# Designing a minibinder against a hemerythrin-like protein

The target is a hemerythrin-like domain-containing protein from Burkholderiales.

Target sequence: MSASLFDLLHESHEIQRQLCRRLTAARASTAQREQVFLQLKVELEAHAAAEERFLYVPLLMTDPGLSSSRHALSEHHQIEELCEELSVSDKQGEAWLDTAKRLGEKVRHHLKEEERKFFKVAGRILDVDKKDMLGRRYQKDLVRMRKKYAADYQRVDVSSAGEVVAAPR

Starting binder sequence: LEEILEELLDEAIEELRREFRALRFSDSSDSPDSSDSSESRREKIDRVRELAKEFVIIDDLADRLAAQ

Folding the sequences together gives this model.
Amino acid sequence: MSASLFDLLHESHEIQRQLCRRLTAARASTAQREQVFLQLKVELEAHAAAEERFLYVPLLMTDPGLSSSRHALSEHHQIEELCEELSVSDKQGEAWLDTAKRLGEKVRHHLKEEERKFFKVAGRILDVDKKDMLGRRYQKDLVRMRKKYAADYQRVDVSSAGEVVAAPR
Amino acid sequence: LEEILEELLDEAIEELRREFRALRFSDSSDSPDSSDSSESRREKIDRVRELAKEFVIIDDLADRLAAQ
Repeated sequence: MSASLFDLLHESHEIQRQLCRRLTAARASTAQREQVFLQLKVELEAHAAAEERFLYVPLLMTDPGLSSSRHALSEHHQIEELCEELSVSDKQGEAWLDTAKRLGEKVRHHLKEEERKFFKVAGRILDVDKKDMLGRRYQKDLVRMRKKYAADYQRVDVSSAGEVVAAPR
Repeated sequence: LEEILEELLDEAIEELRREFRALRFSDSSDSPDSSDSSESRREKIDRVRELAKEFVIIDDLADRLAAQ
């Protein structure tokens, strides 16, 4: 017995919500902001990649799912742009914090829209067997993409020793 | 083989994302152009769906391979 597709998606949504709150915590040091931002960026991008493949690609092939898929992918791109802005910005500045708050607001809006609207559209379109298969594929791909993006960010933008990845060997 | 299929899936989804984002979200008023603009949008949606079908085919092969 496995968790449903929507339960698995919601698990990542809760991680994203928690990380967004930590990102803008008033007492966070620059090092803490960097750590939380890397974790958030990995989770956002891994979730979006797996979600597009195993939710929105199936939906966009149907007429009832097309609009939801279009909106979701557009919002994923907007979130990517905010993540890139934060990646190149000085983490000590007020401008960084303002952009981080914008990211958090955008993420919350996007997750709410998915949970209240797009997942309901998906539930009406996808039958039980397809949802079960897509849930397995999403979960496998989420794990794969988390590793891929964590490694990519280490290769491109790592000069510090205090890495966010805490996976034991 | 599975890693190669996963890379193909990554490339296919990135192409799909680019094409799908390039589509104008069209709840705005009608374009002042001819009805060709509306049919052009339908053709672009069809192209996006063909990319999605390719993705589904590759994904099905990858899933079957992992099930061996």

Every complex described here is a computed model, and every binding outcome is a prediction rather than a measurement.

Candidate 1. The substitutions D10->E/F20->L/F25->R leave predicted binding about unchanged from the starting binder, which remains the parent sequence. All three lie in helix 1. E10 trades salt bridges with target R53 and R144 for one with K148. L20 keeps target R70 and L73 but gives up L60, L66 and S69, while R25 loses the phenylalanine's contact with target R70. The contacts do not explain why these losses cost so little.

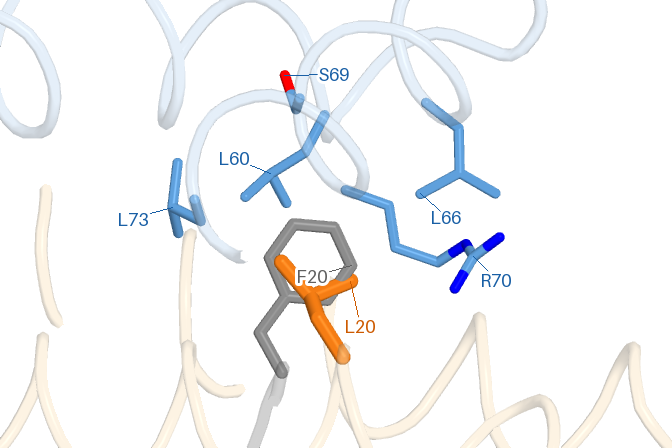
F20->L beside target L60, L66, S69, R70 and L73, with the old side chain gray, the new one orange and target residues blue. Here and below, any dashes link polar atoms that lie close in one sampled model; the discussion ignores those that don't recur across predictions.

Candidate 2. Modeling places E6->Y/D63->M above the parent sequence, and both substitutions are kept. Y6 in helix 1 still lies against target R144, and M63 in helix 2 against target R137, but both salt bridges disappear. Arginine offers a hydrocarbon stem and a flat head as well as a charge, so uncharged side chains may suit these spots. Neither substitution can be credited alone.

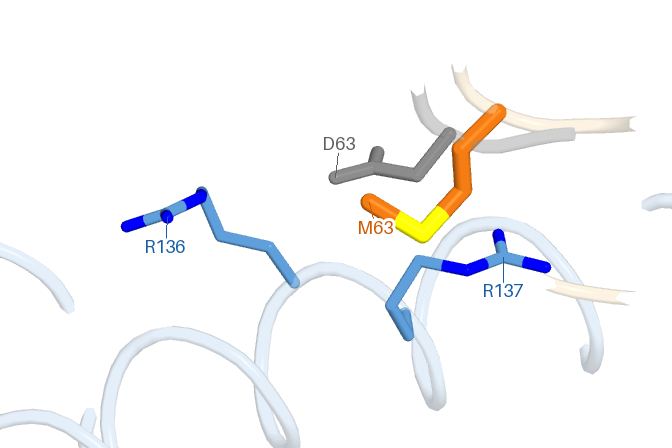
D63->M beside target R136 and R137.

Candidate 3. With K53->R in binder helix 2, predicted binding holds roughly steady, and the parent sequence stands. Both side chains rest on target M61, a contact that probably needs only the hydrocarbon stem they share.

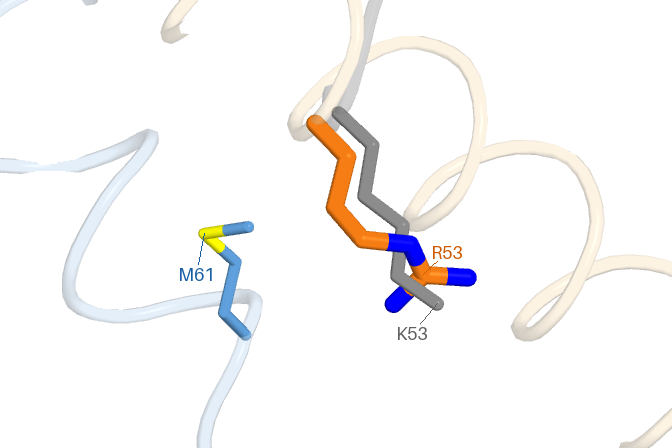
Binder K53->R beside target M61.

Candidate 4. All told, the R24->N/D27->Y/A66->E variant is predicted to bind more strongly, and it becomes the parent sequence. In helix 1, R24 only grazed the like-charged target R70, whereas N24 hydrogen-bonds to it, backbone included. Y27 also settles against that arginine, where the aspartate had no lasting contact. In helix 2, E66 reaches beyond the alanine to form salt bridges with target R137 and K140. Any of these could contribute.

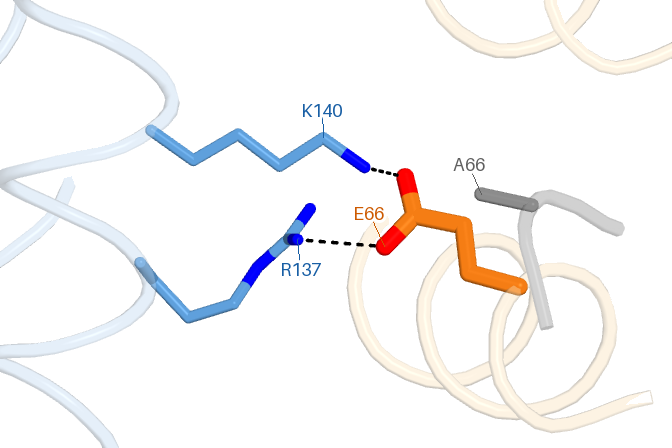
Binder A66->E beside target R137 and K140.

Candidate 5. In this binder, F20->L boosts predicted binding and is carried forward. The smaller leucine retains target R70 and L73 while releasing L60, L66 and S69, so the contacts do not explain the gain. The same substitution brought no net benefit in candidate 1, where its companions or the different background may have masked it.

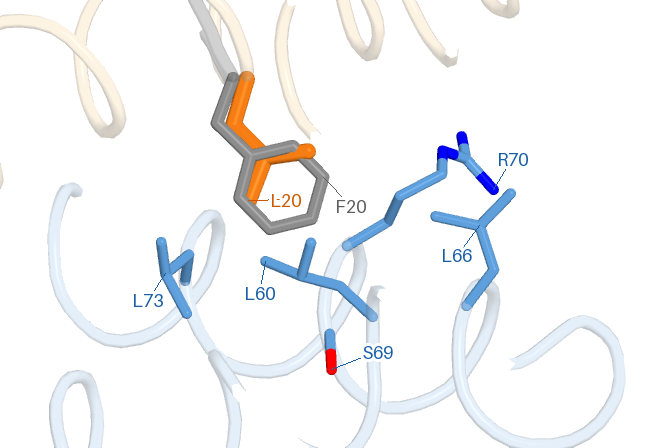
F20->L beside target L60, L66, S69, R70 and L73.

Candidate 6. If L20->M/R21->L is applied, binding is expected to go down, so the parent sequence is retained. M20 adds target S69 to the leucine's contacts. L21 lies against target H77 as the arginine did, though without its capacity for polar bonds. No lost contact accounts for the decline.

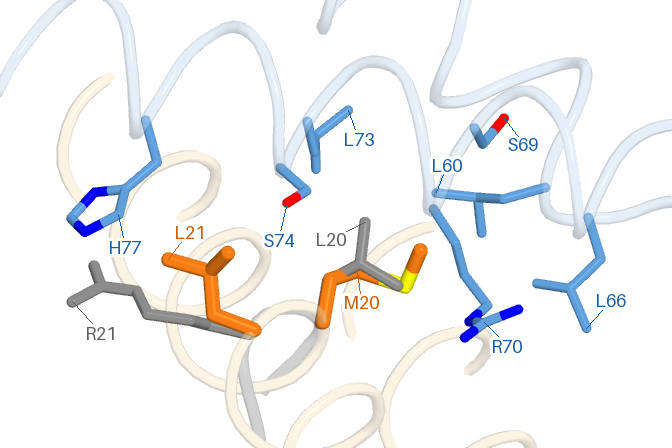
L20->M/R21->L beside target L60, L66, S69, R70, L73, S74 and H77.

Candidate 7. For I13->V/R21->F/R49->K, the prediction is a large regression from the parent sequence, and none is kept. In helix 1, V13 and F21 preserve contact with target R53 and H77, respectively. In helix 2, K49 keeps its contact with target M61 and its salt bridge with target D63, but loses the hydrogen bonds to the backbone of target L60 and T62. Arginine's branched head can donate several such bonds at once, making their loss a plausible, though not isolated, cause.

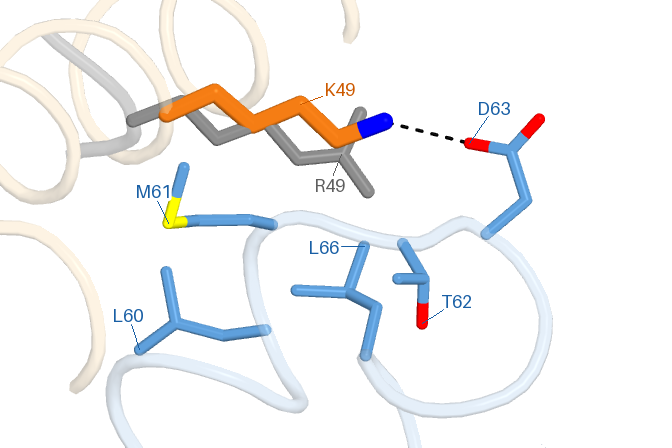
Binder R49->K beside target L60, M61, T62, D63 and L66.

Candidate 8. Modeling ranks I13->A/L20->M above the parent sequence, which it replaces. The small A13 still touches target R53, while the long, flexible M20 adds target L60 and S69 to R70 and L73. Methionine also appeared in the less favorable candidate 6, without reaching L60, so any benefit it brings probably depends on its neighbors.

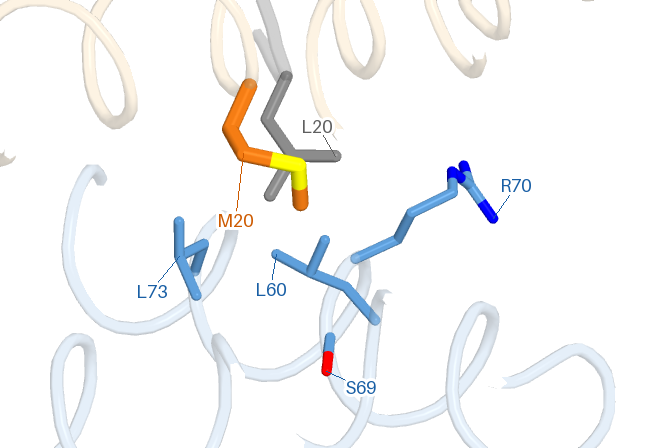
L20->M beside target L60, S69, R70 and L73.

Candidate 9. With R21->I/D59->Q, predicted binding drops, and the pair is set aside. In the parent sequence, R21 now has a hydrogen bond to target H77 and a salt bridge with target E80, whereas I21 merely rests on H77. In helix 2, Q59 stays against target F54 but reduces the salt bridge with target R137 to a hydrogen bond. The lost charge at 59 may matter, though both positions changed together.

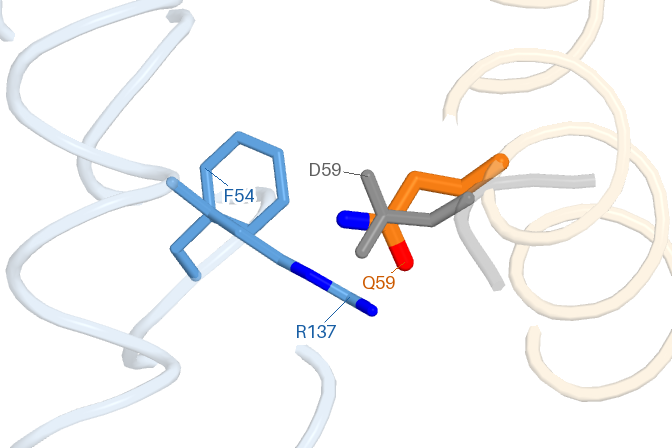
D59->Q beside target F54 and R137.

Candidate 10. Overall, the R17->K variant is predicted to bind about as well as the parent sequence and is not adopted. This helix 1 position switches its salt bridge from target E52 to E80, apparently an even exchange between two acidic partners.

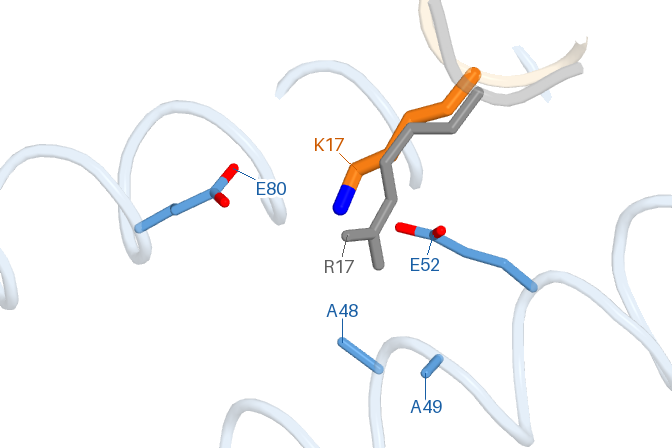
R17->K beside target A48, A49, E52 and E80.

Candidate 11. In this binder, L9->A/N24->M reduces predicted binding and is discarded. Shortening L9 in helix 1 removes only a marginal contact with target R144. M24 lies against target L73, S74 and H77, abandoning the asparagine's hydrogen bonds to R70, and binder residues 20 and 23 lose that arginine too. The new packing probably fails to make up for a loosened hold on R70.

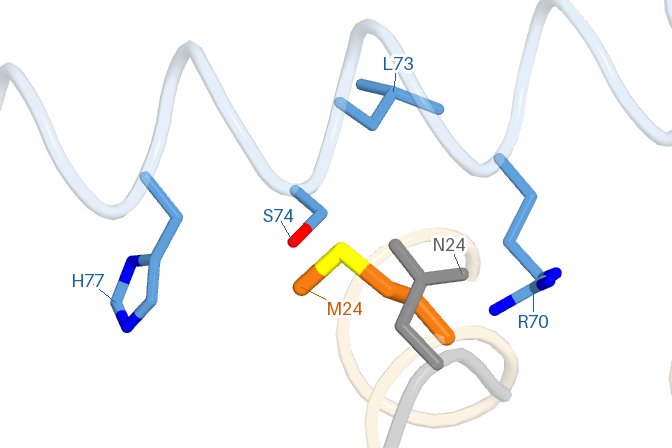
N24->M beside target R70, L73, S74 and H77.

Candidate 12. If D10->H/A52->Q is applied, predicted binding falls sharply, and the parent sequence stays. The model finds no reliable placement for this binder, so its new contacts are unknown. Histidine removes the charge that paired with target R53 and R144, and glutamine may crowd the spot where the helix 2 alanine met target M61. Either explanation is tentative.

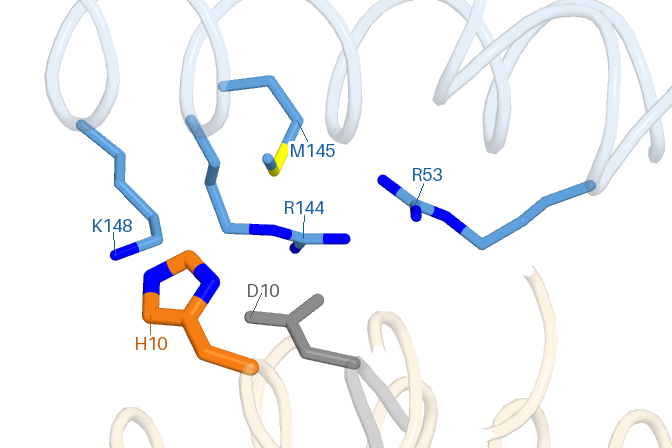
D10->H beside target R53, R144, M145 and K148.

Candidate 13. For R17->Y/E66->I, the prediction is essentially no change, and the parent sequence is retained. Y17 replaces the salt bridge to target E52 with packing against it and a hydrogen bond to target E80. I66 loses both salt bridges and only brushes target K140. Either these charges are dispensable or the two effects offset each other.

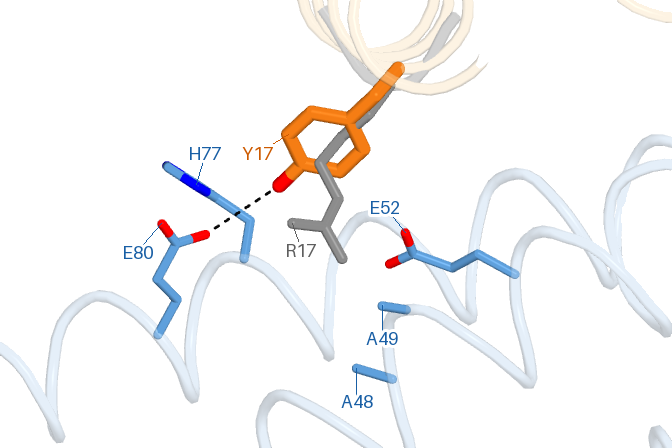
R17->Y beside target A48, A49, E52, H77 and E80.

Candidate 14. Modeling places L9->V/E66->W about level with the parent sequence, so neither is kept. V9 gives up the leucine's faint contact with target R144. W66 lays its ring against target K140 but forms no salt bridges, again suggesting that binder position 66 need not be acidic.

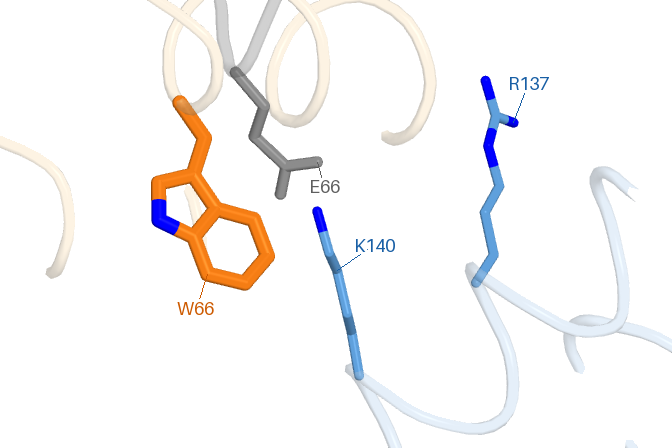
Binder E66->W beside target R137 and K140.

Candidate 15. With R21->L alone, predicted binding holds about steady, and the parent sequence stands. Leucine stays against target H77 but loses the hydrogen bond to it and the salt bridge to target E80. Binder R17 picks up E80, which may compensate. It did so in candidate 9 as well, hinting that the decline there came from Q59 or from isoleucine's shape.

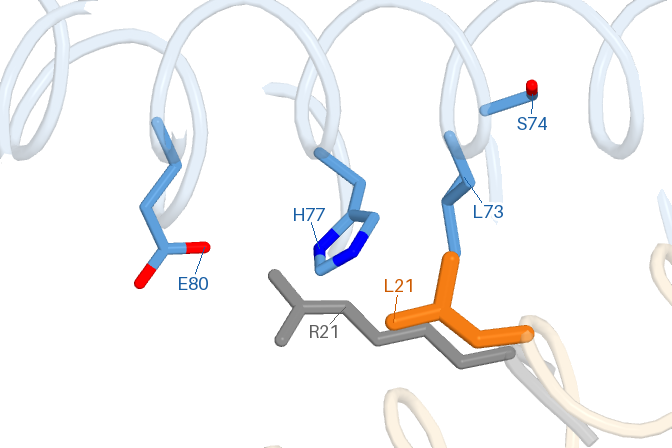
R21->L beside target L73, S74, H77 and E80.

Candidate 16. Taken together, L16->H/M20->I is predicted to weaken binding and is not carried forward. Like the leucine before it, H16 in helix 1 makes only glancing contact, but it puts a polar ring near the nonpolar target V57 and L60. I20 keeps only target L73, losing L60, S69 and R70. Branching close to the backbone may limit its reach, although the histidine could also be responsible.

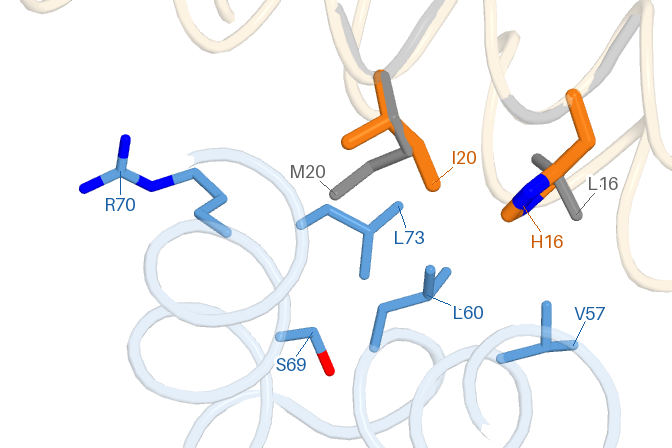
L16->H/M20->I beside target V57, L60, S69, R70 and L73.

Candidate 17. In this binder, R21->L/R42->A/I45->T does not appreciably alter predicted binding, and the parent sequence remains. L21 again rests on target H77 while binder R17 takes over target E80. In helix 2, neither residue at position 42 has a lasting target contact, and T45 only skims target L66, against which the isoleucine packed. That contact appears to contribute little.

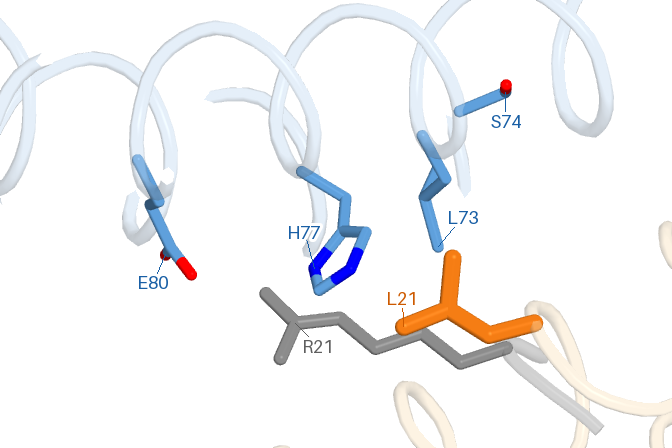
R21->L beside target L73, S74, H77 and E80.

Candidate 18. If R17->N/F55->L/D59->L is applied, binding is expected to go down, and the substitutions are dropped. N17 exchanges the salt bridge with target E52 for a hydrogen bond. In helix 2, L55 loses target F54 and scarcely reaches target R53, while L59 keeps F54 but loses the salt bridge to target R137. As in candidate 9, a decline accompanies the loss of D59, though the other changes may share in it.

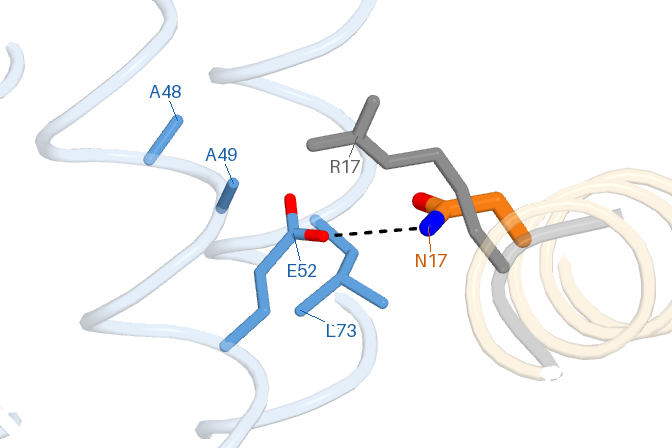
R17->N beside target A48, A49, E52 and L73.

The best design overall is candidate 8, predicted to bind far better than the starting binder. It differs from the start by E6->Y/I13->A/F20->M/R24->N/D27->Y/D63->M/A66->E, and its interface is modeled with confidence.

Final binder sequence: LEEILYELLDEAAEELRREMRALNFSYSSDSPDSSDSSESRREKIDRVRELAKEFVIIDDLAMRLEAQ

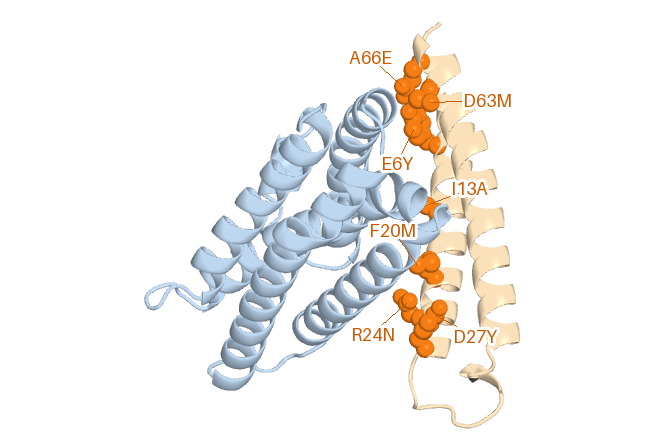
The final complex, with the target pale blue, the binder pale orange and side chains that differ from the start as orange spheres.

The predictions favor a binder that engages the target's arginines through both packing and polar bonds, though most of the evidence comes from combined substitutions. On helix 1, they favor tyrosine at 6 against target R144, an acid at 10 near target R53 and R144, and alanine at 13. Target R70 is best surrounded by a flexible nonpolar residue at 20, a hydrogen-bonding asparagine at 24 and an aromatic ring at 27. On helix 2, they favor arginine at 49 for the target backbone at L60 and T62, a small residue at 52 against target M61, phenylalanine at 55 against target R53 and F54, and aspartate at 59 with methionine at 63 against target R137.

There is more latitude at binder positions 17 (lysine or tyrosine), 21 (leucine), 42, 45, 53 and 66. The predictions argue most strongly against the combinations that put lysine at 49, or histidine at 10 with glutamine at 52. They also discourage neutralizing D59, giving up the hydrogen bonds of N24, and pairing a polar residue at 16 with isoleucine at 20.